The antibody fragment studied here covers a surface made mostly of loops, with a few strand residues and a small part of a helix, on a bacterial DUF523 domain-containing protein. The patch mixes exposed backbone and polar side chains with scattered hydrophobic ones.

Target sequence: MMVLISACLLGIRCRYDNKILKLEPSQKKIINNLIKHEVLIPVCPEQLGGLPTPRSPAKIIKNKVMNEQGIDVTQNFKNGAVQIVKLAKIFKIKTVYLKNSSPSCGKSGITTKNLRKLPVKIYHI

Starting Fv: VH: QVQLVESGGGVVQPGRSLRLSCAASGFTFSDYPMHWVRQTPDRGLEWVAIIEQNPGRKFYADSVKGRFTISRDNYKNTLYLQMNSLRAEDTAVYFCARDYTVFKTKKDKEYWGQGTLVTVSS VL: DIQMTQSPSTLSASVGDRVTITCRASQSNPDFFAWYQQKPGKAPKLLIYKASNLYTGVPSRFSGSGSGTEFTLTISGLQPDDFVTYYCLQLLPPRTFGQGTKVEIK

The two are predicted to dock like this:
Amino acid sequence: MMVLISACLLGIRCRYDNKILKLEPSQKKIINNLIKHEVLIPVCPEQLGGLPTPRSPAKIIKNKVMNEQGIDVTQNFKNGAVQIVKLAKIFKIKTVYLKNSSPSCGKSGITTKNLRKLPVKIYHI
Amino acid sequence: QVQLVESGGGVVQPGRSLRLSCAASGFTFSDYPMHWVRQTPDRGLEWVAIIEQNPGRKFYADSVKGRFTISRDNYKNTLYLQMNSLRAEDTAVYFCARDYTVFKTKKDKEYWGQGTLVTVSS
Amino acid sequence: DIQMTQSPSTLSASVGDRVTITCRASQSNPDFFAWYQQKPGKAPKLLIYKASNLYTGVPSRFSGSGSGTEFTLTISGLQPDDFVTYYCLQLLPPRTFGQGTKVEIK
């Protein structure tokens, strides 16, 4: 089965802070099982939207996404989400694993909101 | 040690151009957005421009938009400000700065250069 | 454009005093706000970021508060090195500094 997964969960250097994510034991168990049994498509919505690594962290303010430098990055986040939805459609993705606590991948994140328009199961880990 | 050293200031006539340089050392220059900020005794501090790391989007204060261009050379660890069509009100000390970040390390502090004086007068 | 008013322009105080500097902006801002200190002949130094967070290495006598259109810097127990100039900065576009407050010894 093909599964979309946040690239940072696989140790890819794509986080805003330029660090490799340190996984909790429960995250490691889930990730290891996915590596053994699924075909993983790693994605970073923020990089797909044209943002660099490292980058200033961002947060959602009303209907905008603003970074800590005061730059409006809303369109970058939206463009990244569109690319994730496109990948999900092309590969007929049924299951997505996203890093929680993120303005793109978290439960209220821009990418999550766009994916909810599709018949996919989203796990936030 | 992080250092930022500005150069290229001087006295120029209105309508002329200058290019300022800011040599950076002691950190991975390409990882950070960079700013220019200017200061005069009567107007105080004024933000001028920011350039992102790579692909290096650029944003300007309205007072300089269309006349100034911020750029960077990540191989030379150098930030530039090309100042065209200079006016008397552009007279200021110009600082380059690496803004603070949320990287919770001692390396991710805010740093400023010493400044370089630009005087635009007849 | 954002209008920013920093007050007072000059403040006279004694060592040990508690002082407050205020910035008012014409546009609402949740916490994209910072405070800077500047000694004569030196570049500005960051004191407070995100309206209320103390920057690394800054003494705890400095504190920031506020949201919306009004932000304050408070210095509790002024020290001799604090008699310098202070600037606020709002970081939402357009990035705008306040006019400055010179703190002078009485």

Every structure and every verdict on binding below comes from computation, not from experiment. Numbering runs sequentially along each chain and follows no antibody scheme. Binder residues are marked VH or VL, and unmarked residues belong to the target.

In the starting model, VH lies across P52, P54, P57, Q69 and I71, and reaches out to D17 and N76. VL covers I61 and the stretch from M66 to G70, with salt bridges to K59 and E68. Each round tests one substitution against the incumbent, the best design up to that point.

## Round 1: VL F32I

VL F32I, in CDR-L1, is predicted to weaken binding. The phenylalanine rests against K59, I61, M66, N67, E68 and G70, whereas the isoleucine variant cannot be placed reliably on the target, so its contacts are unknown. Isoleucine is also hydrophobic, but it is shorter and branched, and probably cannot cover the patch as a flat ring does. The starting design remains the incumbent.

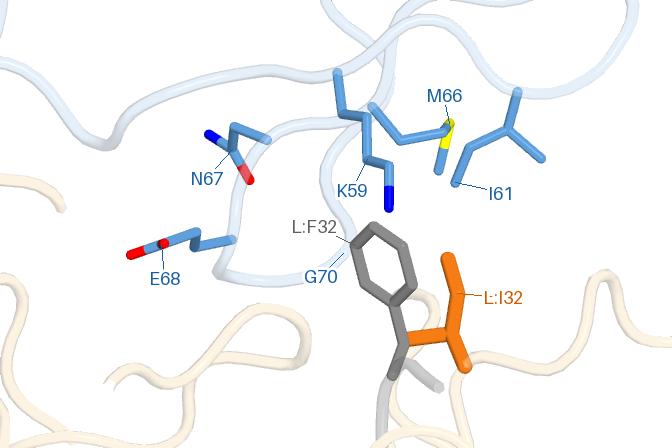
VL F32I beside target K59, I61, M66, N67, E68 and G70, with the old side chain in gray, the new one in orange and the target's residues in blue. These views use one predicted model apiece and draw its polar contacts as dashes; the description keeps to bonds found in a majority of the models.

## Round 2: VH P33Y

VH P33Y, in CDR-H1, is predicted to strengthen binding greatly and becomes the incumbent. Proline touches only Q69. Tyrosine lies against R55, S56 and I71 and forms a hydrogen bond to the S56 backbone. Nearby, VH T101 gains a hydrogen bond to S56 and contact with E68 and Q69, while VH E52 leaves I71 and VL P93 leaves G70. The likely advantage is that a long aromatic side chain with a polar tip can span two target segments, offering nonpolar surface to one and a hydrogen bond to the other.

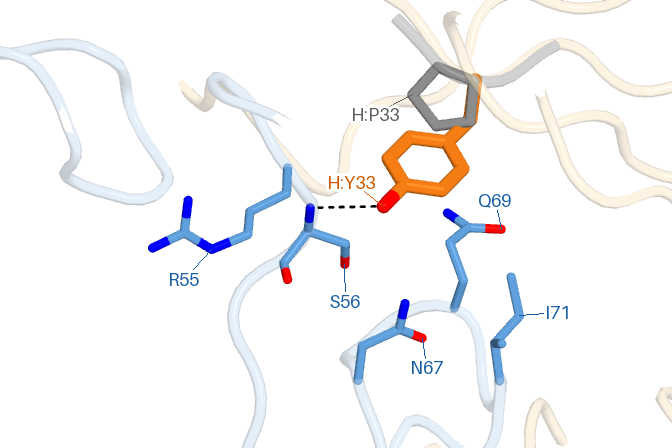
VH P33Y with target R55, S56, N67, Q69 and I71.

## Round 3: VH Y33Q

With VH Y33Q, binding is predicted to weaken sharply, and the tyrosine stays. No trustworthy arrangement of the complex emerges to compare with the tyrosine's contacts at R55, S56 and I71. Glutamine can form hydrogen bonds but is flexible and has no ring, which suggests that polarity alone is insufficient here.

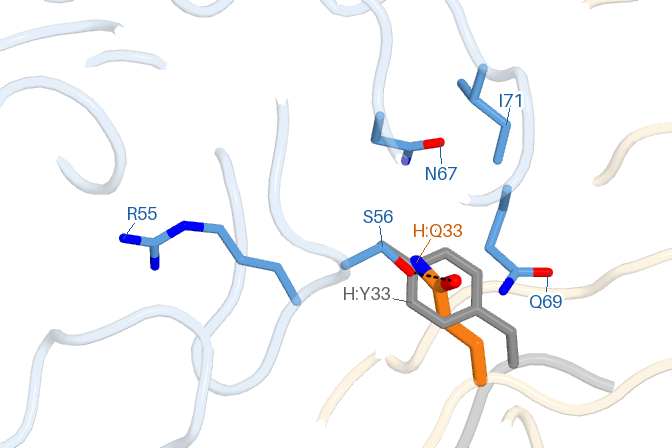
VH Y33Q with target R55, S56, N67, Q69 and I71.

## Round 4: VH T101N

The CDR-H3 substitution VH T101N is predicted to weaken binding and is set aside. Threonine bonds to S56 and sits against E68 and Q69, but asparagine keeps no consistent contact with the target. VH F103 gains contact with D17, yet the hydrogen bond from VH Y33 to the S56 backbone disappears, as do those from VH H35 and VL R95 to Q69. Threonine's compact, branched shape may help hold the loop in a form that suits its neighbours.

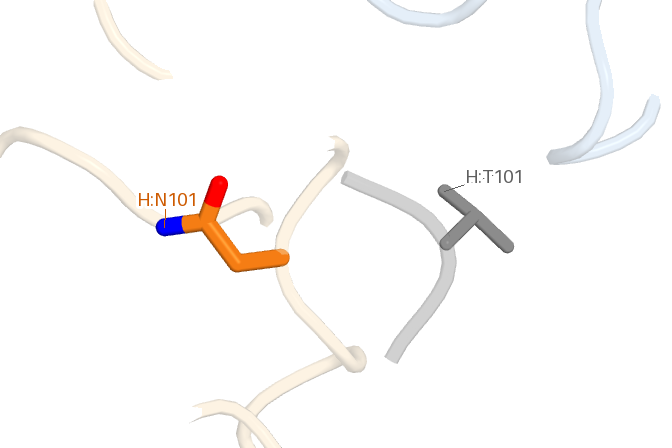
VH T101N, with the old binder laid onto the new pose and no target residue near enough to be drawn.

## Round 5: VL L91K

VL L91K, in CDR-L3, is predicted to strengthen binding and is carried forward. Leucine presses against Q69, whereas lysine only grazes E68, Q69 and G70. Elsewhere, VH I50 and VH E52 settle onto I71 and VL P93 regains G70, while VH T101 loses its bond to S56 and its firm contact with Q69, and VH V102 leaves R55. A positive charge near E68 could be favorable, but no salt bridge from this lysine appears. Its own contacts do not explain the gain, which may come from the resettling around I71.

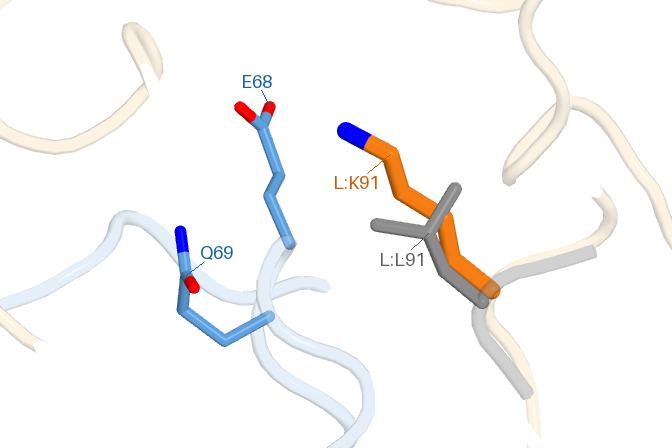
VL L91K with target E68 and Q69.

## Round 6: VL P93V

Further along CDR-L3, VL P93V is also predicted to strengthen binding, giving a new incumbent with VH P33Y + VL L91K + VL P93V. Proline contacts M66 and G70. Valine gives up M66 but stays against G70 and adds a hydrogen bond between the two backbones. Replacing proline frees a backbone NH and relaxes the loop's geometry, either of which could allow this pairing with an exposed glycine. VL F32 also gains contact with G70, though it loses K59, and VL P30 and VH I50 lose I61 and Q69, respectively.

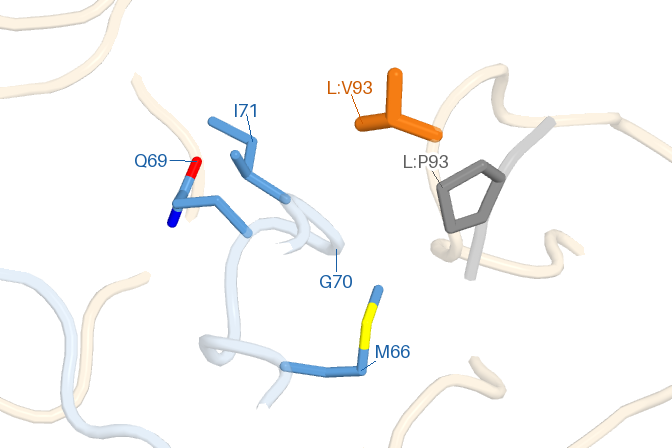
VL P93V with target M66, Q69, G70 and I71.

## Round 7: VH T101K

VH T101K is predicted to weaken binding, so threonine is retained. By now the threonine only brushes Q69, and lysine finds no lasting partner. VL V93 picks up I71, but VH Y33 loses its bond to the S56 backbone, VH D31 leaves P54 and VH E52 leaves I71. As with asparagine, the cost seems to be indirect, arising from a disturbance of neighbouring contacts.

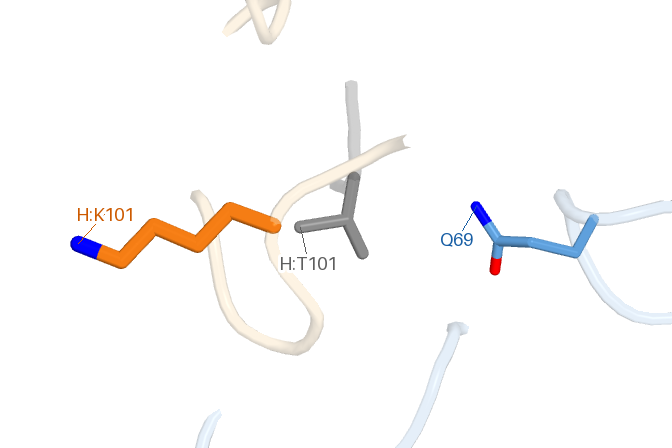
VH T101K with target Q69.

## Round 8: VH R57K

Although it conserves charge, VH R57K in CDR-H2 is predicted to weaken binding and is dropped. Arginine forms a hydrogen bond to N76 on the target's helix, while lysine makes only glancing contact with D72 and N76. The longer reach and multiple donors of arginine probably matter more than charge alone. VH Y33 also trades its bond to the S56 backbone for one to N67.

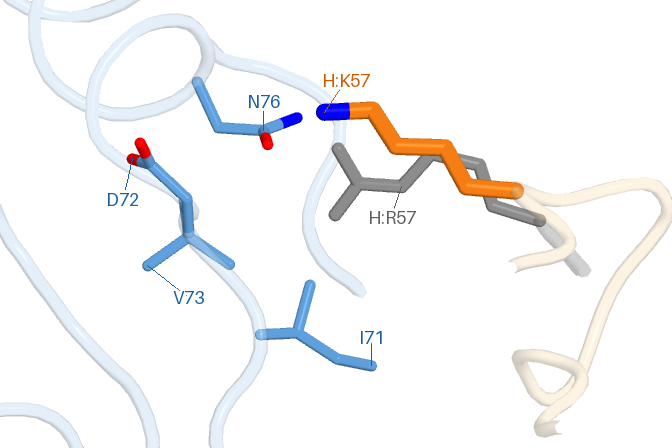
VH R57K with target I71, D72, V73 and N76.

## Round 9: VH Y33T

VH Y33T is predicted to weaken binding severely, leaving the incumbent in place. Tyrosine now contacts S56, Q69 and I71 and bonds to the S56 backbone. Threonine reaches only Q69, much as the original proline did. The hydrogen bonds from VH H35 to Q69 and from VH Q53 to the P54 backbone also go, along with the salt bridge from VL K50 to E68. A hydroxyl on so short a side chain apparently cannot stand in for one carried on a ring.

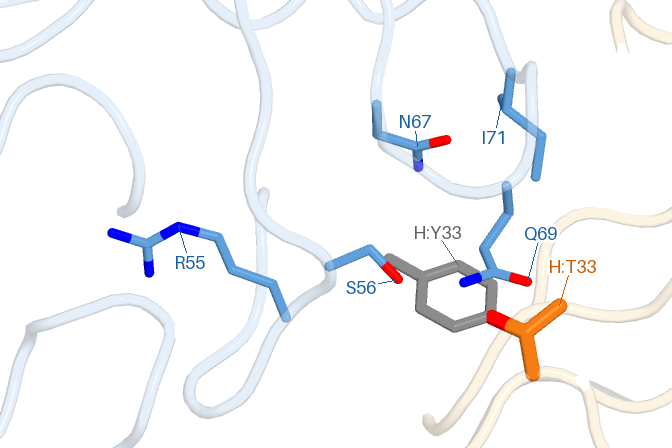
VH Y33T with target R55, S56, N67, Q69 and I71.

## Round 10: VH H35Y

For VH H35Y, in CDR-H1, the prediction is weaker binding, and histidine is kept. Histidine forms a hydrogen bond to Q69, but tyrosine makes no stable target contact. VL R95 gains a bond to Q69, while VL F32 loses N67 and VH Y33 switches its hydrogen bond from the S56 backbone to N67. The larger ring may be too long to meet Q69 without shifting its surroundings.

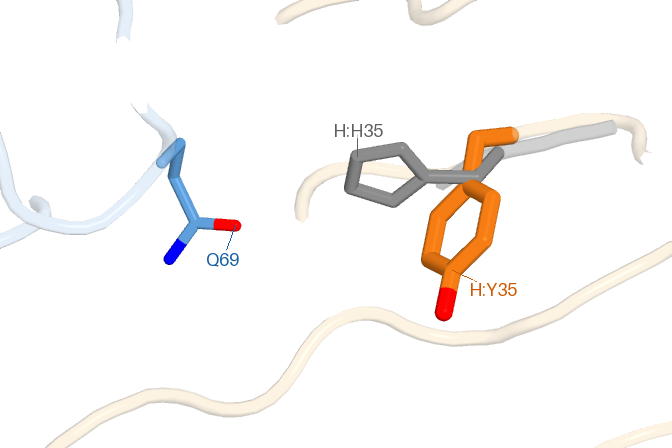
VH H35Y with target Q69.

## Round 11: VL L92P

VL L92P, in CDR-L3, is predicted to weaken binding and is not adopted. Both residues only skim M66 and G70, so direct contacts do not account for the difference. VL P30 regains I61 and VL F32 regains K59, but VH H35 loses its bond to Q69, VH I50 leaves I71, and VH Y33 again bonds to N67 instead of S56. Proline may constrain the loop in a way that shifts the whole Fv.

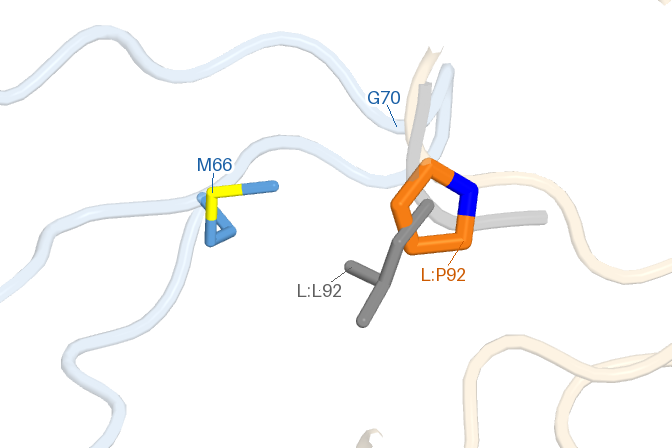
VL L92P with target M66 and G70.

## Round 12: VL V93H

Binding is predicted to weaken with VL V93H, so valine stays. Histidine preserves the backbone hydrogen bond with G70 but loses valine's snug contact with that residue. Taken with the original proline, which has the contact but not the bond, this suggests that the position benefits from having both.

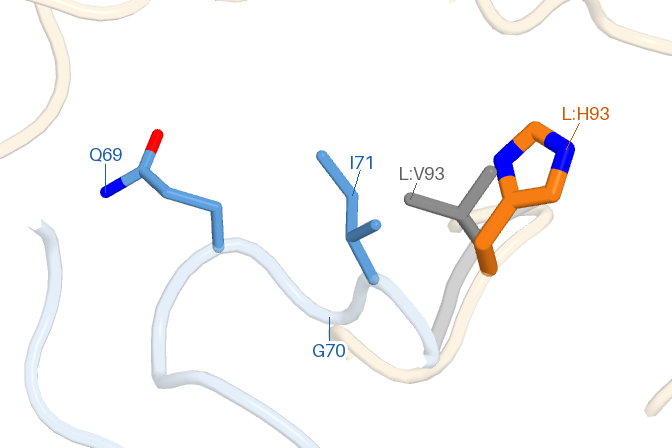
VL V93H with target Q69, G70 and I71.

## Round 13: VH D99A

VH D99A, in CDR-H3, is predicted to weaken binding, and the incumbent stands. Aspartate and alanine alike have only marginal contact with Q69. VL V93 gains I71, but the VH H35 bond to Q69 and the VL K50 salt bridge to E68 are lost, and VH Y33 exchanges its S56 bond for one to N67. The carboxylate may organize the binder's own loops, although the target contacts cannot establish this.

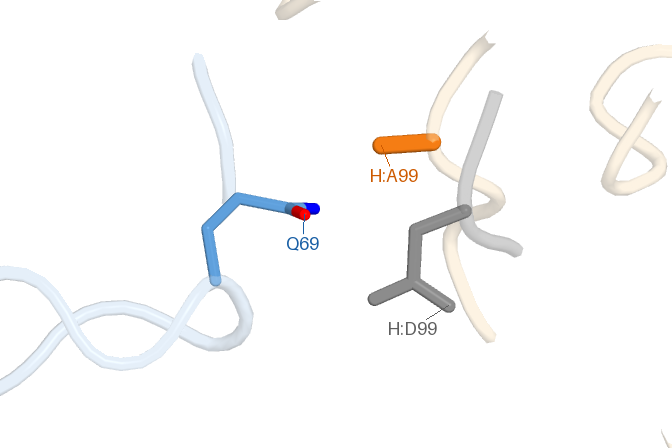
VH D99A with target Q69.

## Round 14: VH Y33Q

VH Y33Q, now tested alongside VL L91K + VL P93V, is again predicted to weaken binding sharply and is discarded. This time the complex can be interpreted. Glutamine forms a hydrogen bond to S56 and touches Q69, but lacks the tyrosine's close fit against S56 and I71. CDR-H3 shifts too: VH F103 moves from D17 and P54 to A58 and K59, and VH V102 gains a backbone hydrogen bond with E68, while VL K50 loses its salt bridge there. Proline, threonine and glutamine all lack the aromatic ring, whose reach to I71 is a plausible part of tyrosine's advantage.

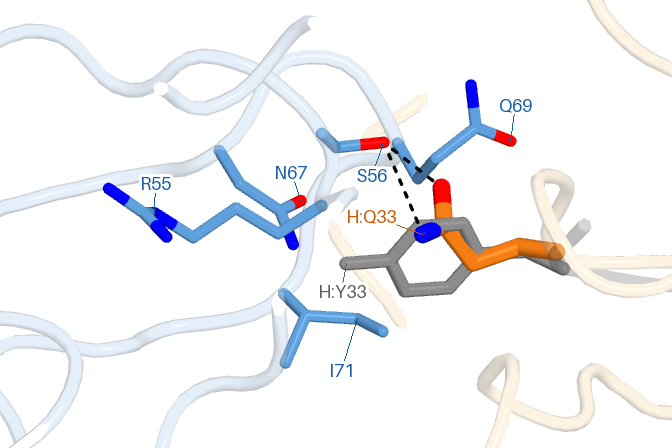
VH Y33Q with target R55, S56, N67, Q69 and I71.

## What the target favors

The best design overall carries VH P33Y + VL L91K + VL P93V. It is predicted to bind far more strongly than the starting Fv, though its modelled interface is only moderately certain.

Final Fv: VH: QVQLVESGGGVVQPGRSLRLSCAASGFTFSDYYMHWVRQTPDRGLEWVAIIEQNPGRKFYADSVKGRFTISRDNYKNTLYLQMNSLRAEDTAVYFCARDYTVFKTKKDKEYWGQGTLVTVSS VL: DIQMTQSPSTLSASVGDRVTITCRASQSNPDFFAWYQQKPGKAPKLLIYKASNLYTGVPSRFSGSGSGTEFTLTISGLQPDDFVTYYCLQKLVPRTFGQGTKVEIK

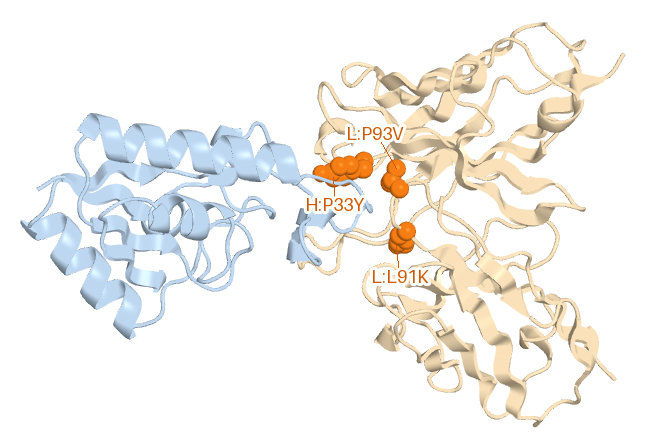
The whole final complex, with the target in pale blue, the binder in pale orange and the side chains that differ from the start as orange spheres.

The predictions favor, above all, a tyrosine at VH 33 that spans S56, Q69 and I71 and bonds to the S56 backbone. They also favor an aromatic ring at VL 32, over I61 and the M66 segment, and a compact nonpolar residue at VL 93 whose backbone can pair with G70. Histidine at VH 35 suits Q69, arginine at VH 57 suits N76, and lysine is preferred to leucine at VL 91 for less clear reasons.

Other contacts persist but are untested by substitution. VL D31 and VL K50 pair with the opposite charges of K59 and E68, and VH Q53 and VL R95 bond to the backbones of P54 and Q69. VH I50, VH E52 and VH F59 surround I71, while VH F103 covers D17, P54 and R55.

The predictions argue against removing the rings at VH 33 and VL 32, enlarging VH 35 or VL 93, and shortening VH 57. They also discourage treating VH D99, VH T101 and VL L92 as free positions simply because they have little contact with the target. Every substitution tried at these sites costs VH Y33 its bond to the S56 backbone and is predicted to weaken binding.